# Varying a minibinder against a Campylobacter phosphoribosyltransferase

The starting design is a 64-residue minibinder that lays two helices and their connecting loop against a phosphoribosyltransferase from Campylobacter. All structures and outcomes here are computed rather than measured, and real binding may differ.

Target sequence: MKLFYTYDEFESDARALAKSLKNEGFDAIIGVARGGFFLAARLAYLLGIRELRSVSVTQYKGSEQGSVNICSLPQITEAKKVLVCDDICDSGACLSALMSELRQSSSSEFGSATLFYKSTAIFKPDFYAKQALGWIVFPWEVDALGEEF

Starting binder: SFDEEVQALLNALGEFPEEEFDDMTRQLVRFYRYQLRYGGVSEEDIDATVERLEEMIEEFKASQ

In silico complex, binder last:
């Protein structure tokens, strides 16, 4: 079942996440492209965090095996505590692999936040706004479906 | 400020290949239109804001 996620819902959930995050001491944000970037951008604004980076993570979907490919880890210049944002933690494979790579390559502390989390995921984000109960269609994906604005 | 916010977003996106950057900034323009419209901003003011955003995107690309 497709569940259409609205901009109003996004604003409400982003503000709830920001409230949960404000005393955690994050000083940089990494957004997982593509959809995670919009959450990262909004949280950076709401929390007053100036170091914003992005990363692309892909998963190979061959016959039986998936592997996660992380395209160029961002350099974190000043941050002691870094928030990694994605739109949904579905299987958890991409986010899990990314968090592992970051923790191995940096002495920074890393946390994770998503708009949605599926309880069947192998990795649970530290912060999430909602549990996903179906296939989420994000408002920015409507343009990818050919709708005019 | 709007310009400072947009510049930070473009800097974060600037490490992507050109095709990916173009796709992400196209989505960013659509995202801003929705946000402004939902906030009750007039279509005239939305158009002006999007024009500024598109100008900044082109300036960023030229500086790369």
């Amino acid at each position: 079942m497709k569940l259409f996620y609205t901009y109003d819902e996004f604003e409400s959930d982003a503000r709830a996440l920001a409230k949960s995050l404000k005393n955690e001491g994050f000083d940089a944000i990494i957004g997982v492209a593509r959809g995670g970037f919009f959450l990262a951008a909004r949280l950076a604004y709401l929390l007053g965090i100036r170091e914003l980076r992005s990363v692309s993570v892909t998963q190979y979907k061959g016959s039986e095996q998936g592997s996660v490919n992380i395209c160029s880890l961002p350099q974190i210049t000043e941050a002691k505590k870094v928030l990694v944002c994605d739109d949904i933690c579905d299987s958890g494979a991409c986010l899990s692999a990314l968090m592992s790579e970051l923790r191995q390559s940096s002495s920074s502390e890393f946390g994770s936040a998503t708009l949605f989390y599926k309880s069947t995921a192998i990795f649970k984000p530290d912060f999430y706004a909602k549990q996903a109960l179906g296939w989420i269609v994000f408002p920015w994906e409507v343009d990818a479906l050919g709708e005019e604005f | 400020s709007f310009d400072e916010e947009v510049q930070a977003l473009l800097n974060a996106l600037g490490e992507f290949p050109e095709e990916e950057f173009d796709d992400m900034t196209r989505q960013l323009v659509r995202f801003y239109r929705y946000q402004l419209r939902y906030g009750g901003v007039s279509e005239e003011d939305i158009d002006a804001t999007v024009e500024r955003l598109e100008e900044m995107i082109e300036e960023f690309k030229a500086s790369q």

On the binder's first helix, Leu9, Ala12 and Leu13 gather around target Phe37, while Phe16 in the loop lies along the target strand from Ser54 to Ser56. On the second helix, Asp23 and Met24 meet target Arg34, Phe31 sits among aromatic side chains, and Tyr38 reaches target Tyr7 and Asp8. Each round mutates the working design, the best so far, and is judged against it.

## Round 1: L28V

Leu28, on the binder's second helix, only grazes target Phe38. Note on L28V: predicted binding stays put.

Valine grazes the same ring, so the lost carbon probably contributes little. Leu28 stays.

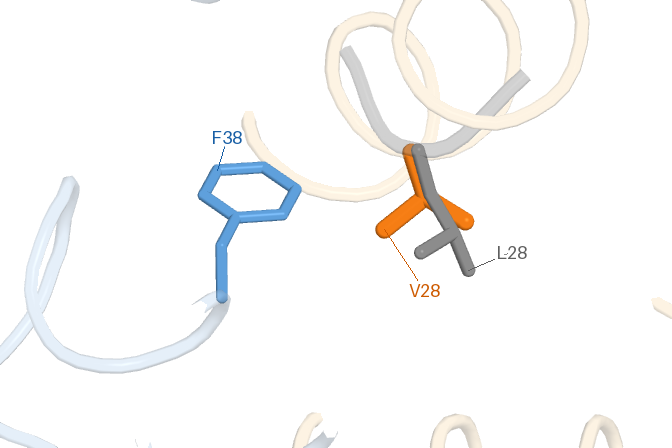
L28V beside target Phe38, with the old side chain in gray, the new one in orange and target residues in blue. In every panel, a dashed line is a polar contact in that particular model; the text goes by what most predictions agree on, which may be fewer bonds.

## Round 2: Y34H

Further along that helix, Tyr34 brushes target Tyr7, Pro139, Val142 and Asp143. Put simply, Y34H is predicted to make this binder stick about as before.

Histidine rests against target Tyr7 and hydrogen bonds to its backbone, a bond that may merely replace one to water. The mutation is set aside.

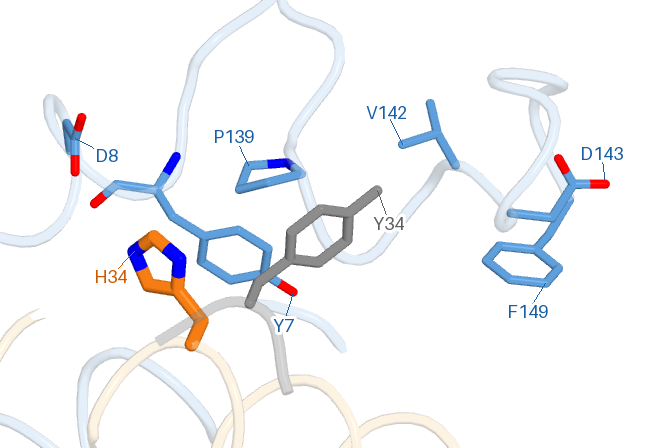
Y34H with target Tyr7, Pro139, Val142 and Asp143.

## Round 3: F16L

The binder's loop residue Phe16 contacts target Ala33, Ser54, Val55 and Ser56. Computed for F16L: much tighter binding to the target.

Leucine keeps those partners. Binder Glu15 now meets target Arg53 and hydrogen bonds to the Ser54 backbone, and binder Met24 reaches target Phe38. Binder Leu9 loses target Ala41, and binder Gln35 its bond to target Glu11. The smaller side chain may let the loop and its neighbors settle better against the strand. F16L enters the working design.

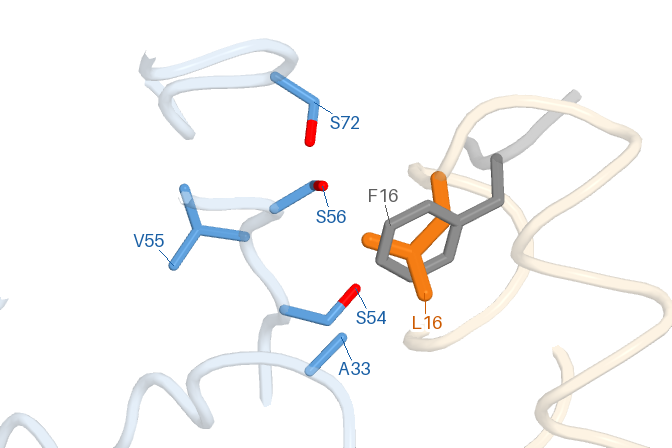
F16L with target Ala33, Ser54, Val55 and Ser56.

## Round 4: R30H

In the working design, Arg30 on the second helix skims target Tyr7, Trp140 and Val142. The binder is altered by R30H. Its predicted grip is kept about as it was.

Histidine retains only a light touch on target Tyr7, suggesting that arginine adds little in this setting. Arg30 remains.

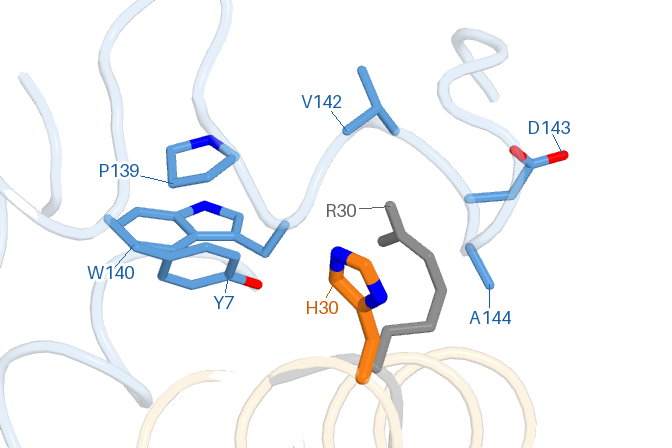
R30H with target Tyr7, Trp140 and Val142.

## Round 5: A12L

Ala12, on the first helix, nestles against target Phe37, Leu52 and Arg53, and its backbone hydrogen bonds to target Ser54. If we introduce A12L, what we see is far looser predicted binding.

The variant cannot be placed reliably on the target. Leucine probably needs more room than exists where the binder's backbone comes so close to the strand. Ala12 stays.

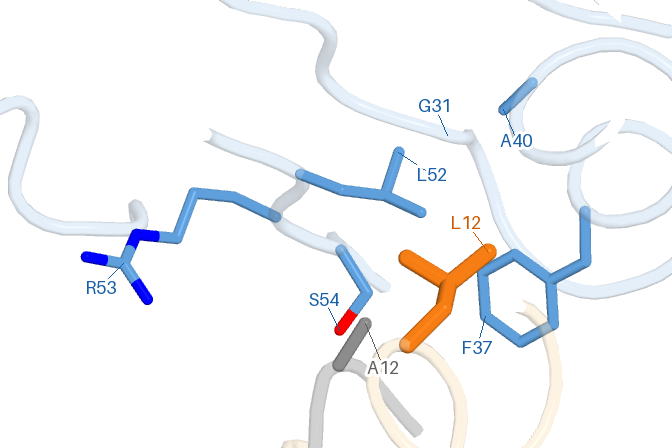
A12L with target Phe37, Leu52, Arg53 and Ser54.

## Round 6: L9R

One turn earlier, binder Leu9 leans on target Phe37. Note on L9R: predicted binding goes down sharply.

No dependable bound arrangement emerges, so there are no new contacts to read. A likely cause is the cost of pulling a charged group out of water onto a hydrophobic patch. The mutation is dropped.

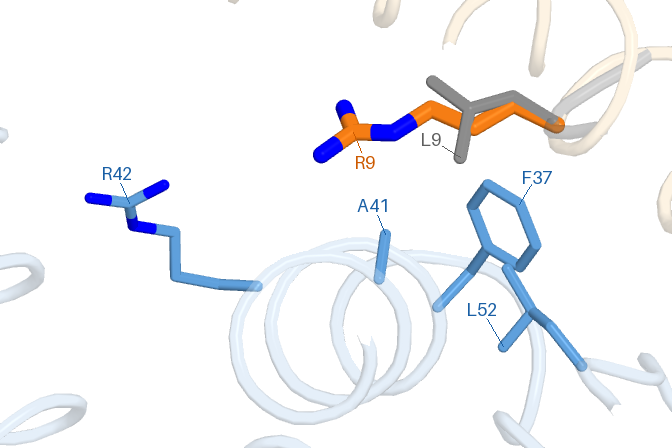
L9R laid onto the earlier design's pose, with target Phe37, Ala41, Arg42 and Leu52.

## Round 7: G39F

Gly39, on the binder's second helix, has no lasting contact with the target. Put simply, G39F is predicted to make this binder stick far more tightly.

The new ring only brushes target Glu11, Arg15 and Arg42, which hardly explains so large a gain. Elsewhere, binder Gln27 meets target Trp140, binder Arg30 hydrogen bonds to that residue's backbone, and binder Tyr34 settles on target Pro139. Replacing a flexible glycine may steady the helix. G39F is carried forward.

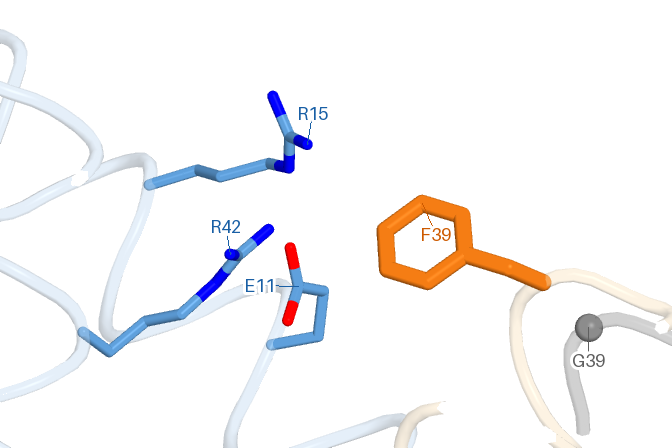
G39F with target Glu11, Arg15 and Arg42.

## Round 8: E5Y

Glu5, early in the first helix, makes glancing contact with target Tyr45. The binder is altered by E5Y. Its predicted grip is thereby loosened.

Tyrosine lies against target Tyr45 and hydrogen bonds to the backbone of target Ala41. However, binder Gln27 and Arg30 lose their links to target Trp140, and binder Leu28 loses its packing with target Phe38. The local gain may come at the expense of the second helix's fit. Glu5 is retained.

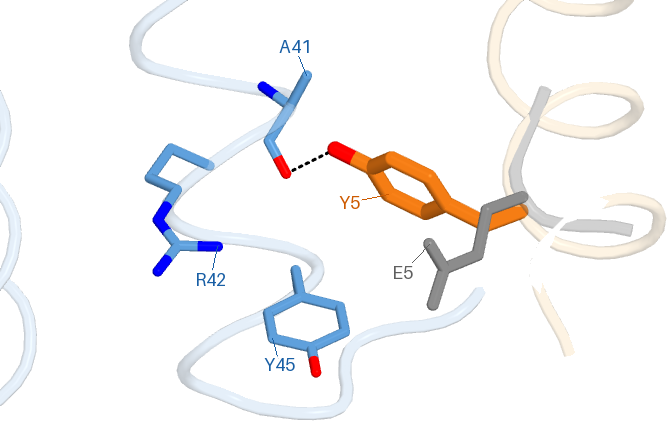
E5Y with target Ala41, Arg42 and Tyr45.

## Round 9: F31L

Phe31, on the binder's second helix, sits among target Tyr7, Phe10, Phe38 and Trp140. If we introduce F31L, we can expect much looser binding.

Leucine reaches only Tyr7 and Phe38 of that cluster. Binder Arg30 trades its bond to target Trp140 for contact with Asp143, binder Tyr34 loses target Pro139, and binder Gln35 loses a hydrogen bond to target Tyr7. The pocket seems to need the reach and flat face of a ring. Phe31 stays.

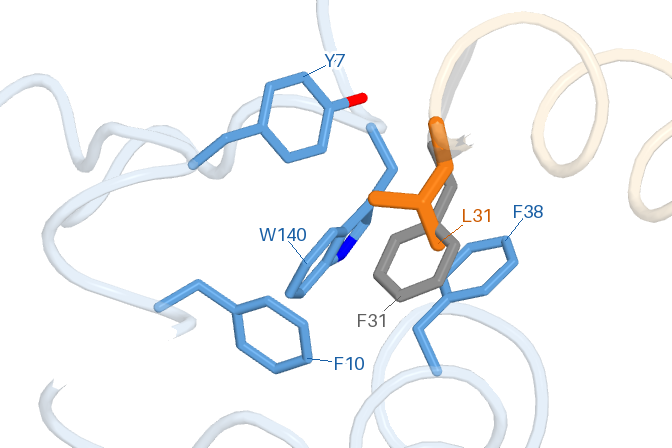
F31L with target Tyr7, Phe10, Phe38 and Trp140.

## Round 10: Q27L+Y34L

On the second helix, Gln27 contacts target Phe38 and Trp140, while binder Tyr34 contacts target Tyr7 and Pro139. Computed for Q27L+Y34L: tighter binding to the target.

Leu27 lies against target Arg34, Phe38 and Phe149, and Leu34 keeps the tyrosine's partners. Binder Asp23 loses its packing against target Arg34. A nonpolar side chain plausibly suits the rings around position 27, but neither mutation is tested alone, so the credit belongs to the pair. Both join the working design.

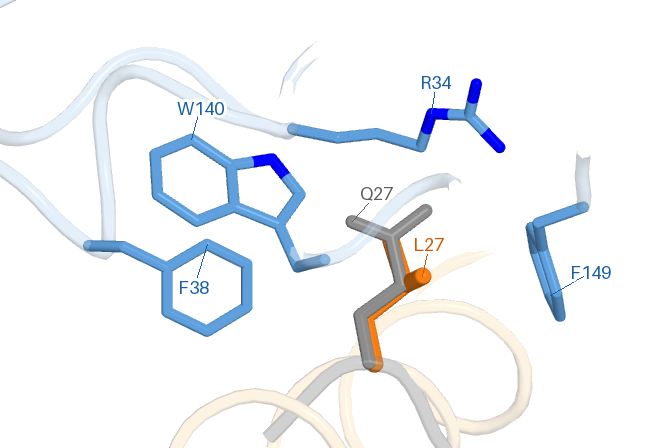
Q27L with target Arg34, Phe38, Trp140 and Phe149.

## Round 11: A12K

Binder Ala12 still fits against target Phe37, Leu52 and Arg53, with its backbone bonded to Ser54. Note on A12K: predicted binding falls steeply.

As with leucine, the model finds no convincing placement. Since a hydrophobic and a charged replacement both fare badly, size is the likely common problem. Alanine is kept.

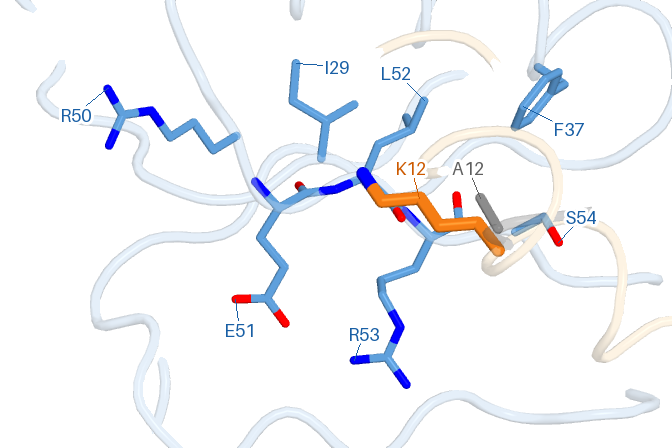
A12K laid onto the earlier design's pose, with target Phe37, Leu52, Arg53 and Ser54.

## Round 12: L9Y

Binder Leu9 continues to rest on target Phe37. Put simply, L9Y is expected to leave this binder sticking about as tightly as before.

Tyrosine covers target Ala41 and Leu52 as well as Phe37. The patch apparently has room for a ring without rewarding the extra coverage. Leu9 remains.

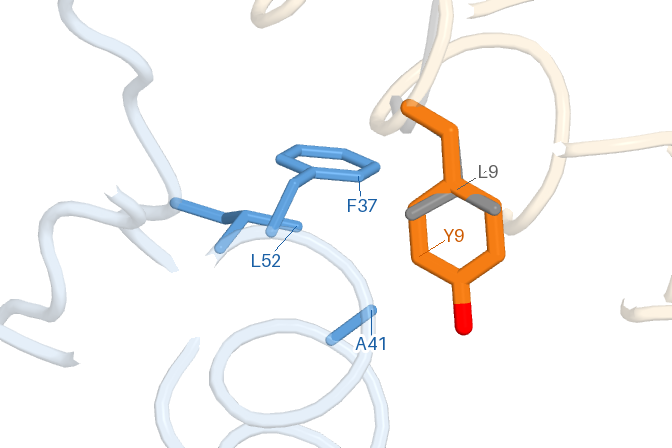
L9Y with target Phe37, Ala41 and Leu52.

## Round 13: L13I

Leu13, on the binder's first helix, also presses on target Phe37. Computed for L13I: essentially unaltered binding.

Isoleucine holds that contact, probably because it matches leucine in size and hydrophobicity. Binder Pro17 gains contacts with target Ser56 and Cys71, to no clear benefit. The working design is unchanged.

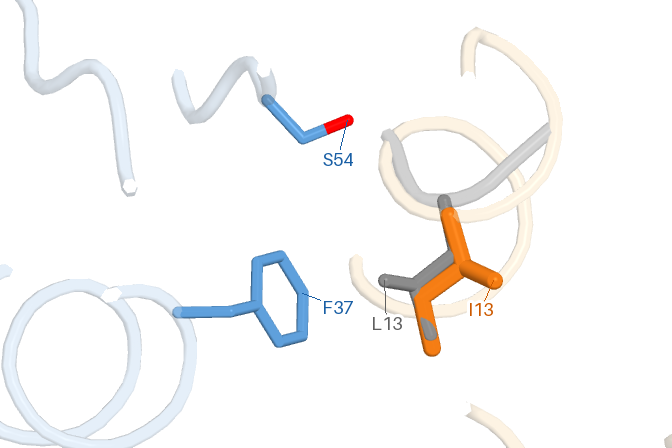
L13I with target Phe37 and Ser54.

## Round 14: L9F

Back at Leu9, whose partner is target Phe37, the binder is altered by L9F. Its modelled grip stays much as it was.

Like tyrosine, phenylalanine spans target Phe37, Ala41 and Leu52. Together with the arginine result, this suggests that a largely nonpolar surface matters more here than exact shape. Leucine stays.

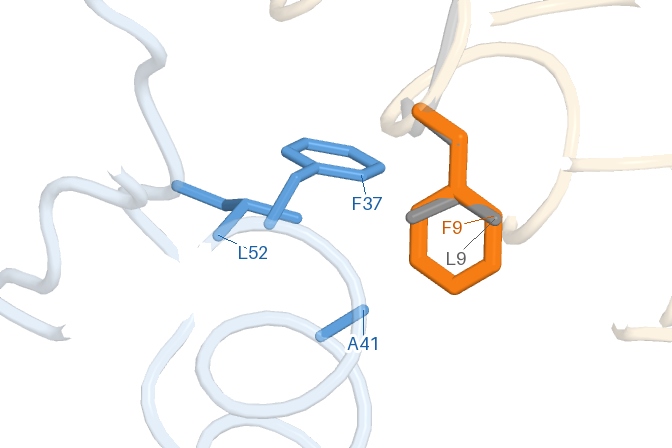
L9F with target Phe37, Ala41 and Leu52.

## Round 15: Q35E

Gln35, on the binder's second helix, touches target Tyr7 and hydrogen bonds to it. If we introduce Q35E, what we see is steady predicted binding.

Glutamate still touches Tyr7 but exchanges the hydrogen bond for a salt bridge with target Arg42. The two polar interactions may be of similar worth. Gln35 is retained.

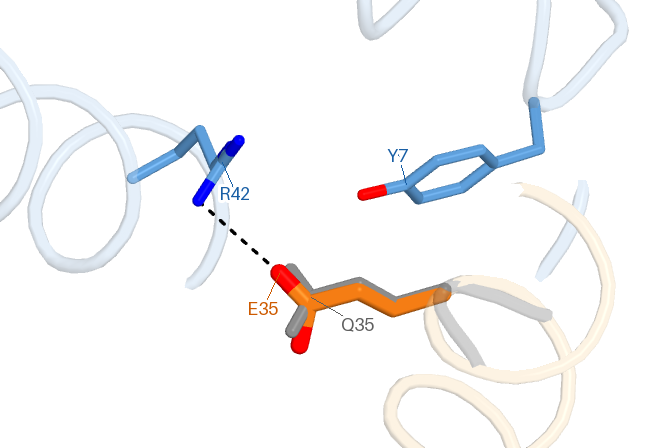
Q35E with target Tyr7 and Arg42.

## Round 16: L34V

Next door, binder Leu34 lies against target Tyr7 and Pro139. Note on L34V: computed binding holds about level.

Valine reaches both partners, so a shorter side chain appears sufficient. The mutation is not carried forward.

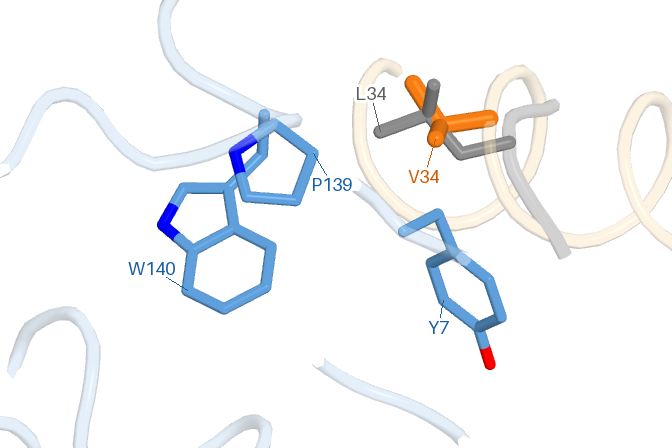
L34V with target Tyr7, Pro139 and Trp140.

## The final design

The best design of the series carries F16L+Q27L+Y34L+G39F. It is predicted to bind far more tightly than the start, and its interface is modelled with confidence.

Final binder: SFDEEVQALLNALGELPEEEFDDMTRLLVRFYRLQLRYFGVSEEDIDATVERLEEMIEEFKASQ

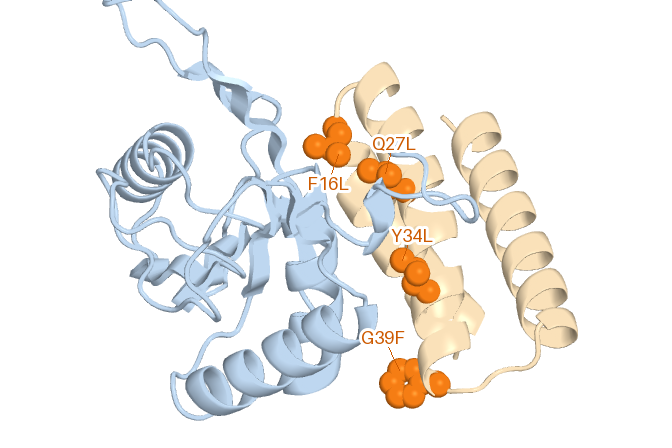
The whole final complex, with the target in pale blue, the binder in pale orange and the side chains that differ from the start as orange spheres.

## What this target wants from a binder

Around target Phe37, the predictions favor hydrophobic side chains flanking a very small one: leucine or an aromatic ring at binder position 9, leucine or isoleucine at 13, and alanine at 12. Along the neighboring target strand, they prefer leucine to phenylalanine at binder position 16.

On the second helix, they favor Phe31 in the target's aromatic pocket, leucines at 27 and 34 taken together, and phenylalanine over glycine at 39. Binder Met24 and Tyr38 also line the interface but are never varied. Positions 28, 30, 34 and 35 tolerate the single substitutions tried.

The predictions argue against bulk at binder position 12, arginine at 9 and loss of the ring at 31. They also disfavor tyrosine at 5, where new local contacts come with losses elsewhere in the interface.